Mutational analysis of a minibinder against a DNA-deoxyinosine glycosylase

The target was DNA-deoxyinosine glycosylase from Bacteroidales, with the sequence: MASVHKQSFPPIEDGHLEILILGSLPGDESIRRGQYYAHPRNRFWPLMAKLLGKPLPDDYAERTEMLLSAHIGLWDVAHSAIRKGSADIQICDEEPNDIRSLIERNPRLHTIAFNGKKAEAMFRKHFPEILAIRCLLMPSTSPANAGKTLDLLVKDWNRIFSL

The starting minibinder, of 71 residues, had the sequence: QEFREEDFLEQVKKSKLSFEERKAALEKRIKYIEDPKKREEYLKALKEAKTDKELFKVALRANLQLFREDR

Predicted starting complex, target first:
Amino acid sequence: MASVHKQSFPPIEDGHLEILILGSLPGDESIRRGQYYAHPRNRFWPLMAKLLGKPLPDDYAERTEMLLSAHIGLWDVAHSAIRKGSADIQICDEEPNDIRSLIERNPRLHTIAFNGKKAEAMFRKHFPEILAIRCLLMPSTSPANAGKTLDLLVKDWNRIFSL
Amino acid sequence: QEFREEDFLEQVKKSKLSFEERKAALEKRIKYIEDPKKREEYLKALKEAKTDKELFKVALRANLQLFREDR
């Protein structure tokens, strides 16, 4: 069975992050478009707009600027990985992104939010020593998480702003 | 404010590091503190810490100092 190498994007960050949101590895539509959370049914961007009390921008650059203006960054835990099939459970041989360096570049970073259980598991495997930053597991925004409506996601994800 | 003892202890439960490995990790973070008096104070407190609750107190102070130094 052919294994497919996947590679994540550069982080969205500007040295002034307060919150970092981590996924595990980009999905196929995101890779195809070169954009975080590009699948049209992924609730990530509507969720962020709602949490920030802003209309959802149509343009991707405006979406990323919306996050950076709120001191929110994006990355994935895996820099590269091998996927045997289409499911997250089949990700193996991942090489992590240099999240230690990202944390050092962003000294005001106080919260890491994991978009889904896989991101948390990968983070704990590769960065077990990062204990001094609050880490929150958030329900996945993926359309595959059908049990969470946008309103339910808002209730859970609001915890990233408990300041 | 947002870095609570409960958050830290929950993260410790999810970590596979030993207590000494957790101390070593916090030591590396303390060494980034620029103020030499604060750095020495926190390294001493770290050496004396015997529990994860005590590690949390050192971690919290180190984080607050690093935030101040970033300005």
């Amino acid at each position: 069975m052919a294994s497919v190498h996947k590679q994540s994007f550069p982080p969205i960050e500007d040295g002034h992050l307060e919150i970092l949101i981590l996924g595990s590895l980009p999905g196929d539509e995101s890779i195809r478009r070169g954009q975080y959370y590009a699948h049209p049914r992924n609730r990530f961007w509507p969720l962020m707009a709602k949490l920030l009390g802003k209309p959802l921008p149509d343009d991707y650059a405006e979406r990323t600027e919306m996050l950076l203006s709120a001191h929110i960054g994006l990355w994935d835990v895996a820099h590269s990985a091998i996927r045997k099939g289409s499911a997250d459970i089949q990700i193996c041989d991942e090489e992590p992104n240099d999240i230690r360096s990202l944390i050092e570049r962003n000294p005001r970073l106080h919260t890491i939010a994991f978009n889904g259980k896989k991101a948390e598991a990968m983070f704990r495997k590769h960065f077990p020593e990062i204990l001094a930053i609050r880490c929150l597991l958030m329900p996945s925004t993926s359309p595959a998480n059908a049990g969470k409506t946008l309103d339910l996601l808002v209730k859970d994800w609001n915890r990233i702003f408990s300041l | 404010q947002e870095f609570r003892e409960e958050d830290f202890l929950e993260q410790v439960k999810k970590s596979k590091l030993s207590f000494e490995e957790r101390k070593a990790a916090l030591e590396k973070r303390i060494k980034y503190i620029e103020d030499p008096k604060k750095r020495e104070e926190y390294l001493k407190a770290l050496k004396e810490a015997k529990t994860d609750k005590e590690l949390f107190k050192v971690a919290l102070r180190a984080n607050l100092q690093l935030f101040r130094e970033d300005r």

All structures were computed rather than measured, and each statement about binding is a prediction drawn from a modelled interface.

The first mutant carried Y32H, in helix 2 of the binder, and its predicted consequence was strengthened binding. The tyrosine had rested against target E104 and formed a hydrogen bond with it, whereas the histidine only grazed that residue. Binder K14 also stopped packing against target E120, although their salt bridge remained. The contacts did not explain the gain. This mutant became the template, the best design so far, on which further mutations were made.

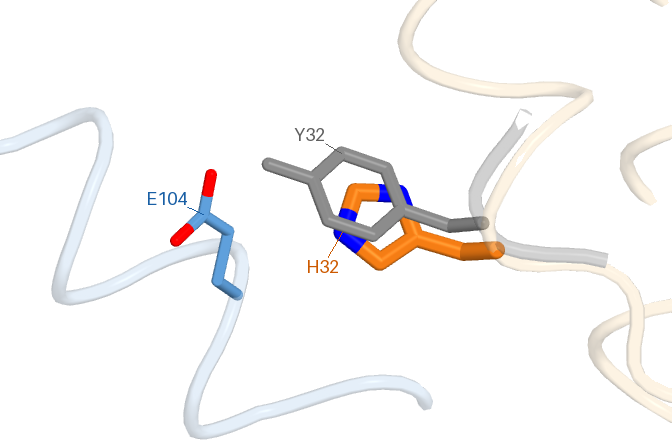
Y32H beside target E104, with the old side chain in gray, the new one in orange and the target in blue. The close-ups each come from a single predicted structure, whose polar contacts are dashed; only those that persist from model to model count as bonds in the text.

The next mutant combined E2R+K14V, in the N-terminal loop and helix 1, and the predicted effect on complex formation was a large loss. Binder E2 had only brushed target S162, but K14 had formed a salt bridge with target E120 and lain against target R124. The mutant could not be placed on the target with confidence. A short, uncharged valine cannot maintain a salt bridge, which offered a plausible cause, although the two mutations were not separated here. Neither was kept.

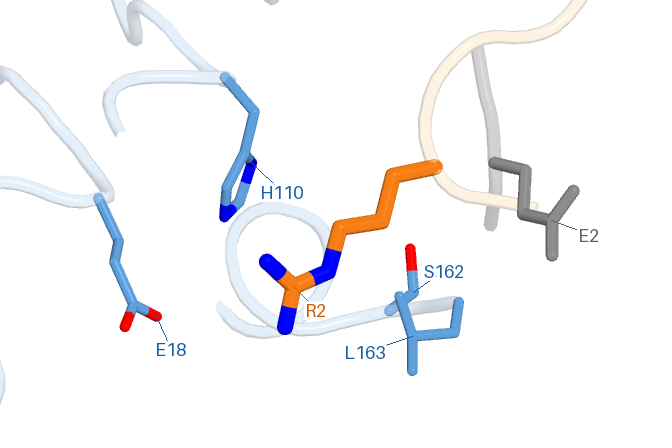
E2R with target E18, H110, S162 and L163.

With K14Q alone, the binder was predicted to be far looser than the template. Again no reliable pose emerged, so changing this lysine was sufficient to unsettle the modelled complex. Glutamine is polar and fairly long but neutral, which suggested that the positive charge facing target E120 was the important feature. K14 was retained.

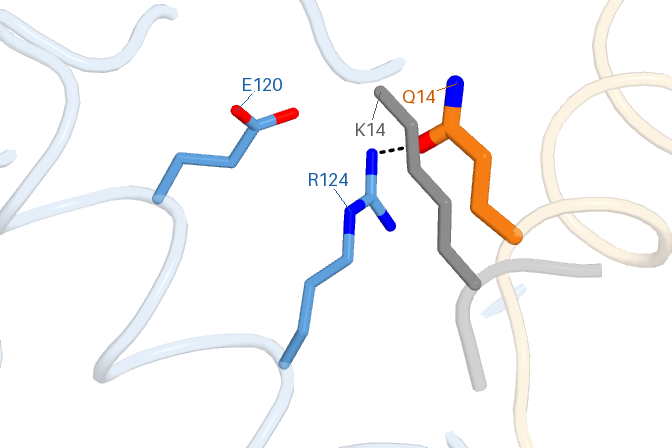
K14Q with target E120 and R124.

When given D70S, in helix 4, the binder was predicted to bind the target better. The aspartate had packed against P107 and R108 in a target loop and formed a salt bridge with the arginine. Serine stayed against target P107 and made a hydrogen bond to R108 instead. An exposed salt bridge often yields little net energy, because both charges must shed water to pair, so a small neutral partner may have served at lower cost. D70S entered the template.

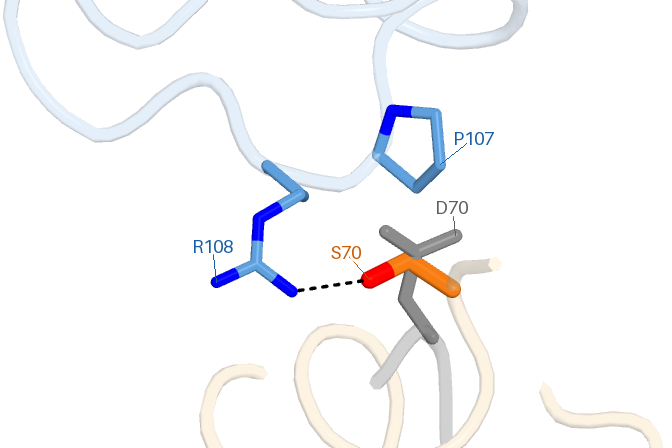
D70S with target P107 and R108.

F8Y, in helix 1 of the binder, was expected to raise affinity for the target. Both rings lay against L131, a hydrophobic residue in a target loop. Elsewhere, binder S15 came into contact with the same leucine, while binder D7 lost its contact with target R134. The new hydroxyl made no evident hydrogen bond to the target, so the benefit may have come from a subtly better fit around the leucine. The tyrosine was carried forward.

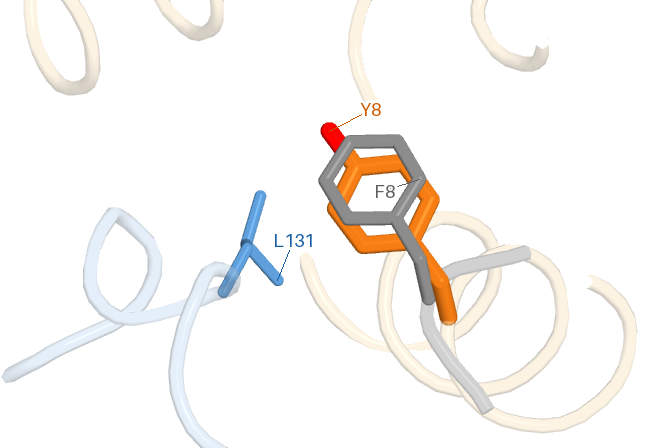
F8Y beside target L131.

At the same position, Y8I sharply lowered predicted binding. The tyrosine had covered target L131, but with isoleucine the model found no dependable arrangement of the two proteins. Hydrophobicity alone therefore seemed insufficient. A shorter, β-branched side chain probably could not reproduce the broad face of a ring, and the template kept Y8.

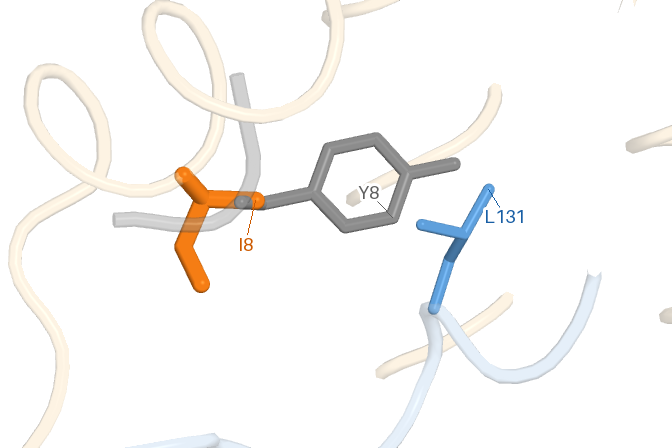
Y8I beside target L131, with the mutant laid onto the template's pose.

The computed consequence of K14Y, in helix 1, was greatly weakened binding. The salt bridge to target E120 and the packing against target R124 both disappeared, and the tyrosine found no lasting contact in their place. Aromatic bulk thus did not replace the lysine any more than the other neutral side chains had, consistent with a need for positive charge. The mutation was discarded.

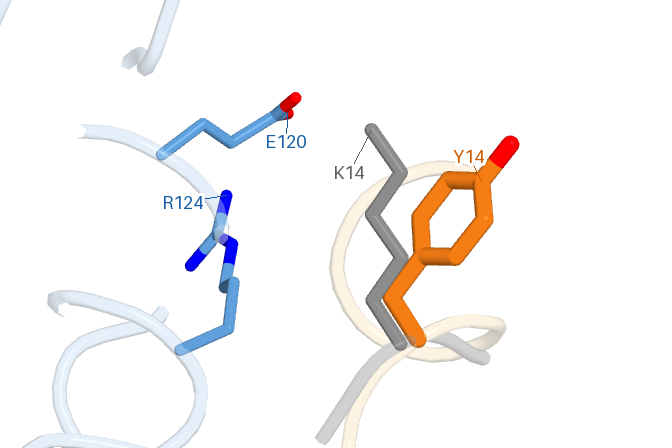
K14Y with target E120 and R124.

For R29Q, in helix 2, the model indicated a large loss in complex formation. The arginine had made only glancing contact with target I103, A132 and I133, yet without it the binder had no well-defined position. Such light contacts did not account for so large an effect. The charge or reach of arginine may have supported the binder's fold or its approach to the target. R29 stayed in the template.

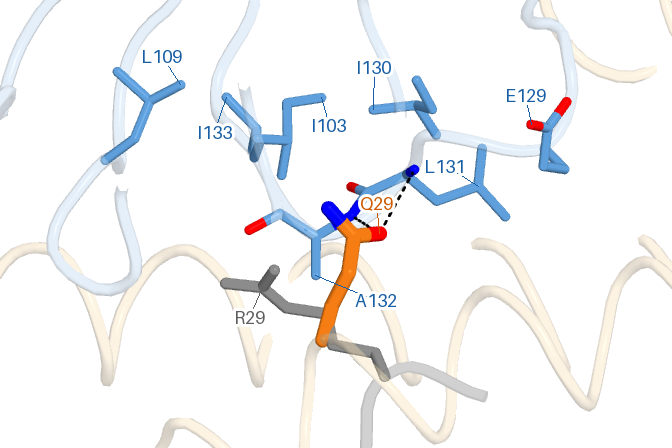
R29Q with target I103, L109 and the stretch from E129 to I133.

The mutant bearing E2W, in the N-terminal loop, was predicted to be looser than the template. The glutamate had skimmed target R134, S162 and L163, whereas tryptophan settled against target H110, F161, S162 and L163. At the same time, binder F3 lost its packing against target R134, and binder D7 regained contact there. The bulky indole may have won its contacts at the expense of a more useful one next door, and it was not adopted.

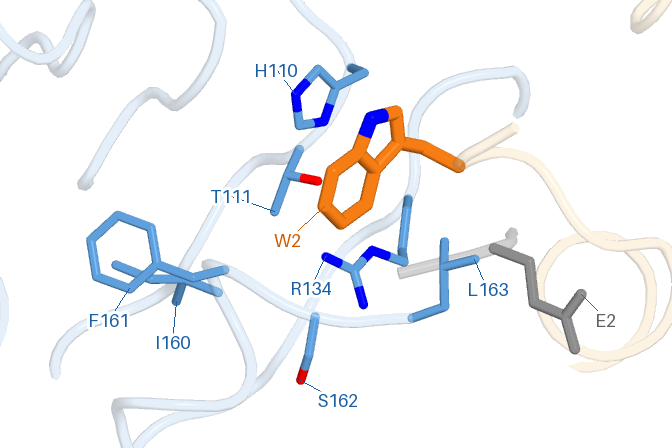
E2W with target H110, R134 and the C-terminal residues I160 to L163.

Given Y8Q, in helix 1, the binder was predicted to bind the target far worse. The ring that had lain on target L131 was gone, and no trustworthy pose was obtained. A flexible polar amide offers a leucine little nonpolar surface, which, together with the isoleucine result, pointed to a need for an aromatic ring. Y8 was retained.

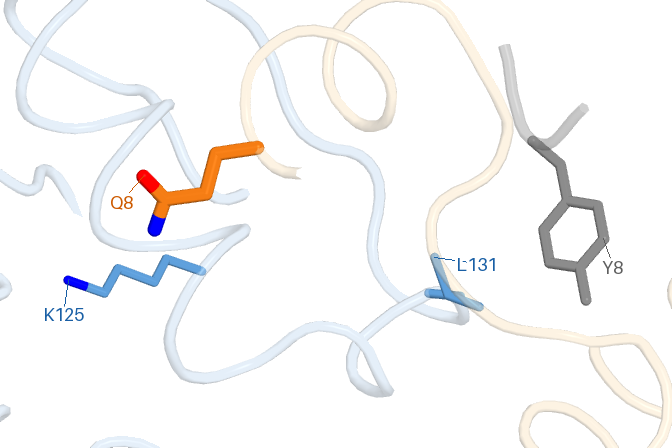
Y8Q with target K125 and L131, with the mutant laid onto the template's pose.

N63Q, in helix 4 of the binder, was expected to leave affinity essentially intact. The asparagine had formed a hydrogen bond with the backbone of target A132. Glutamine, longer by one methylene group, instead packed against target A132, I133 and R134, with the binder in a different pose. The new packing may have offset the lost bond, and the template was left unchanged.

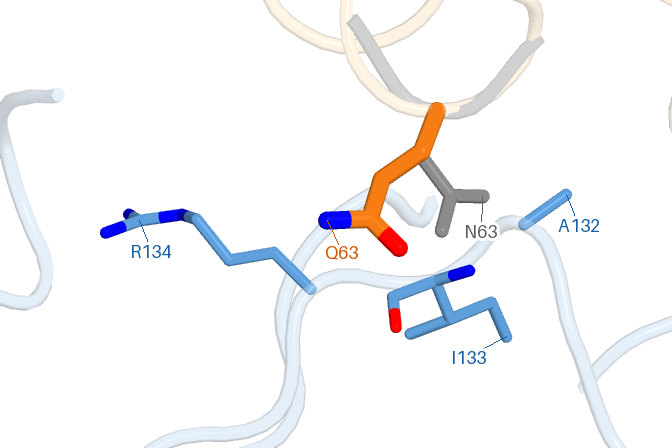
N63Q with target A132, I133 and R134, with the template laid onto the mutant's pose.

The pair Q1M+L17A, both in binder loops, raised predicted binding. Position 1 remained at the fringe, the glutamine having brushed target R134 and L163 and the methionine S162 and L163. Alanine kept the leucine's contacts with target P128 and E129, suggesting that a small side chain sufficed there. The contacts gave no clear reason for the gain, and this mutant alone could not assign it to either mutation. Both entered the template.

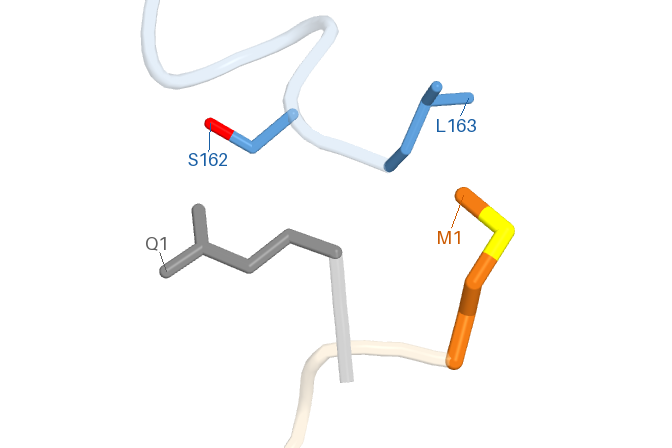
Q1M with target S162 and L163, with the template laid onto the mutant's pose.

The modelled consequence of F3P, in the N-terminal loop, was much weaker binding. Phenylalanine had lain across target A132, I133 and R134, whereas proline scarcely reached R134. The binder shifted, and its Q11 lost hydrogen bonds to the backbone of target L131, I133 and C135. Binder R29 gained a bond to the backbone of target L109, and binder H32 and F67 met target P107 and H110, respectively, apparently without making up the loss. F3 was kept.

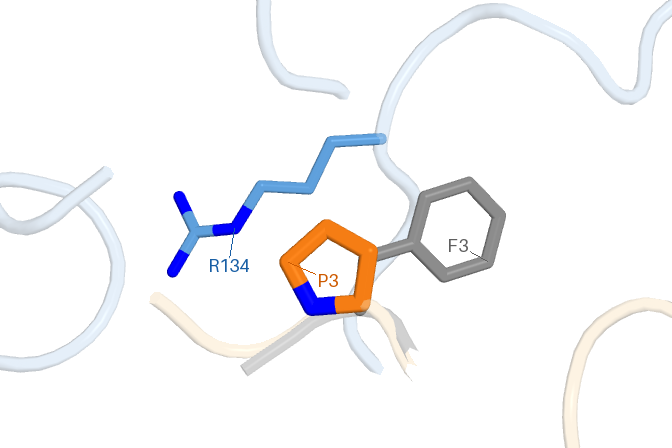
F3P beside target R134, with the template laid onto the mutant's pose.

H32Y restored the starting residue in helix 2, with a large predicted loss in complex formation. The histidine by now rested against target E104. Tyrosine packed against both E104 and P107 and formed a hydrogen bond to the E104 backbone. These added contacts did not explain the loss, but its direction agreed with the first mutant, and H32 remained.

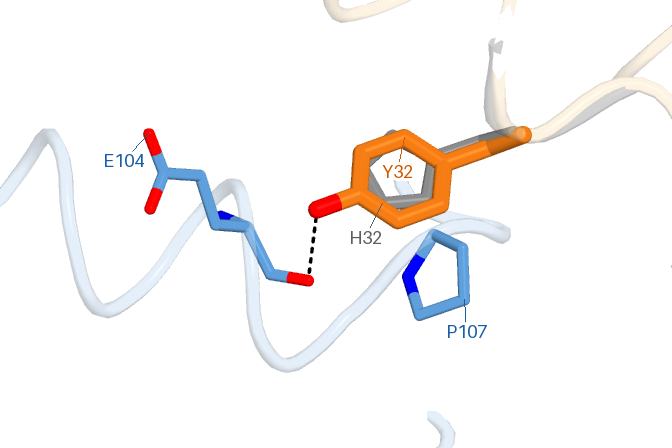
H32Y with target E104 and P107, with the template laid onto the mutant's pose.

With Y8K, in helix 1, the binder was computed to be far looser than the template. The lysine made no persistent contact with the target, and the binder took up another pose. A charged, flexible chain was presumably a poor substitute for a ring against target L131. The mutation was rejected.

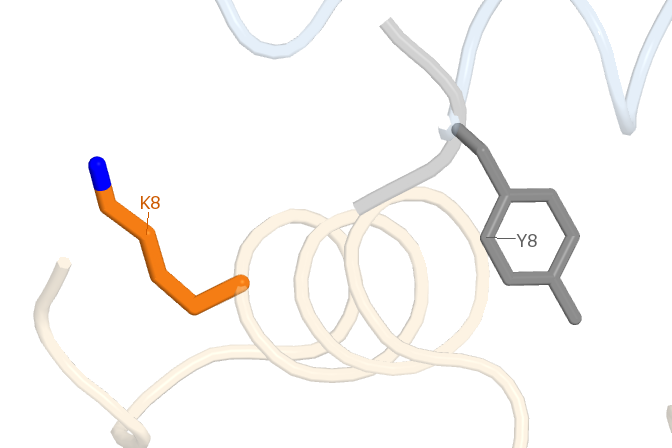
Y8K, with the template laid onto the mutant's pose.

When given R29M, in helix 2, the binder was predicted to bind much worse. Arginine had only skirted target I103, L109, A132 and I133, while methionine sat against A132 and I133, so lost packing was not the explanation. Since both a polar and a nonpolar neutral replacement had fared badly, the charged guanidinium group may have been what mattered. R29 was retained.

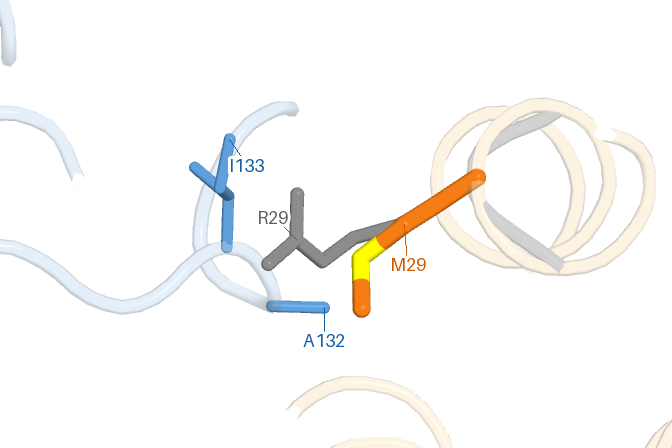
R29M with target A132 and I133, with the template laid onto the mutant's pose.

M1Q, at the binder's N terminus, was expected to leave affinity about where it was. Methionine had lightly touched target S162 and L163, and glutamine held no stable contact. Because this reversion left A17 in place, it suggested that L17A had supplied most of the earlier pair's gain. The template kept M1.

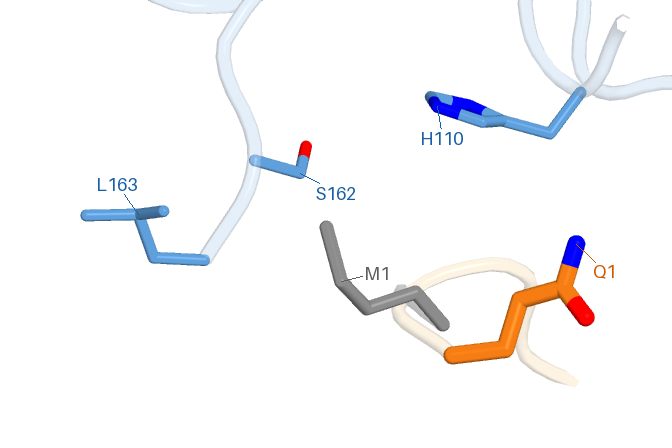
M1Q with target H110, S162 and L163.

In the same loop, F3N greatly lowered predicted binding. Asparagine kept none of the ring's contacts with target A132, I133 and R134. The pose shifted, and binder Q11 again lost its hydrogen bonds to the target backbone. Binder L26 met target A132 and binder R29 bonded to the backbone of target L109, but binder R4 came near the like charge of target R134. As with proline, removing the ring seemed to release the binder from its alignment along this segment. The mutation was not kept.

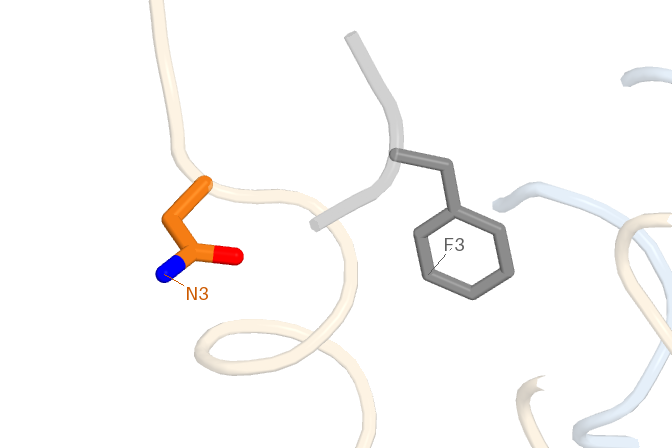
F3N, with the template laid onto the mutant's pose.

The best design overall carried Q1M+F8Y+L17A+Y32H+D70S. It was predicted to bind far better than the starting design, through a confidently modelled interface, and had the sequence: MEFREEDYLEQVKKSKASFEERKAALEKRIKHIEDPKKREEYLKALKEAKTDKELFKVALRANLQLFRESR

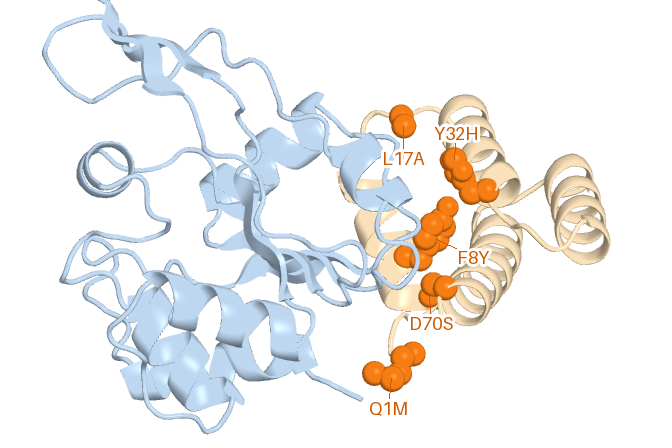
The whole final complex, with the target in pale blue, the binder in pale orange and the side chains that differ from the start as orange spheres.

Taken together, the predictions favored a binder seated along the target segment from P128 to C135. They favored an aromatic ring at binder position 8, preferably tyrosine, against target L131, and phenylalanine at position 3 across target A132 to R134. Binder Q11, never itself mutated, formed hydrogen bonds to the backbone of this segment, as did S15 and N63, while a small alanine sufficed at position 17. Lysine was preferred at position 14, opposite target E120, and arginine at position 29 despite its sparse contacts. Histidine was favored over tyrosine at position 32, facing target E104, and serine over aspartate at position 70, facing target R108. Positions 1 and 63 tolerated the alternatives tried. The predictions disfavored neutral residues at positions 14 and 29, loss of either ring at 3 or 8, and tryptophan at position 2, and added contacts alone were no guide to tighter predicted binding.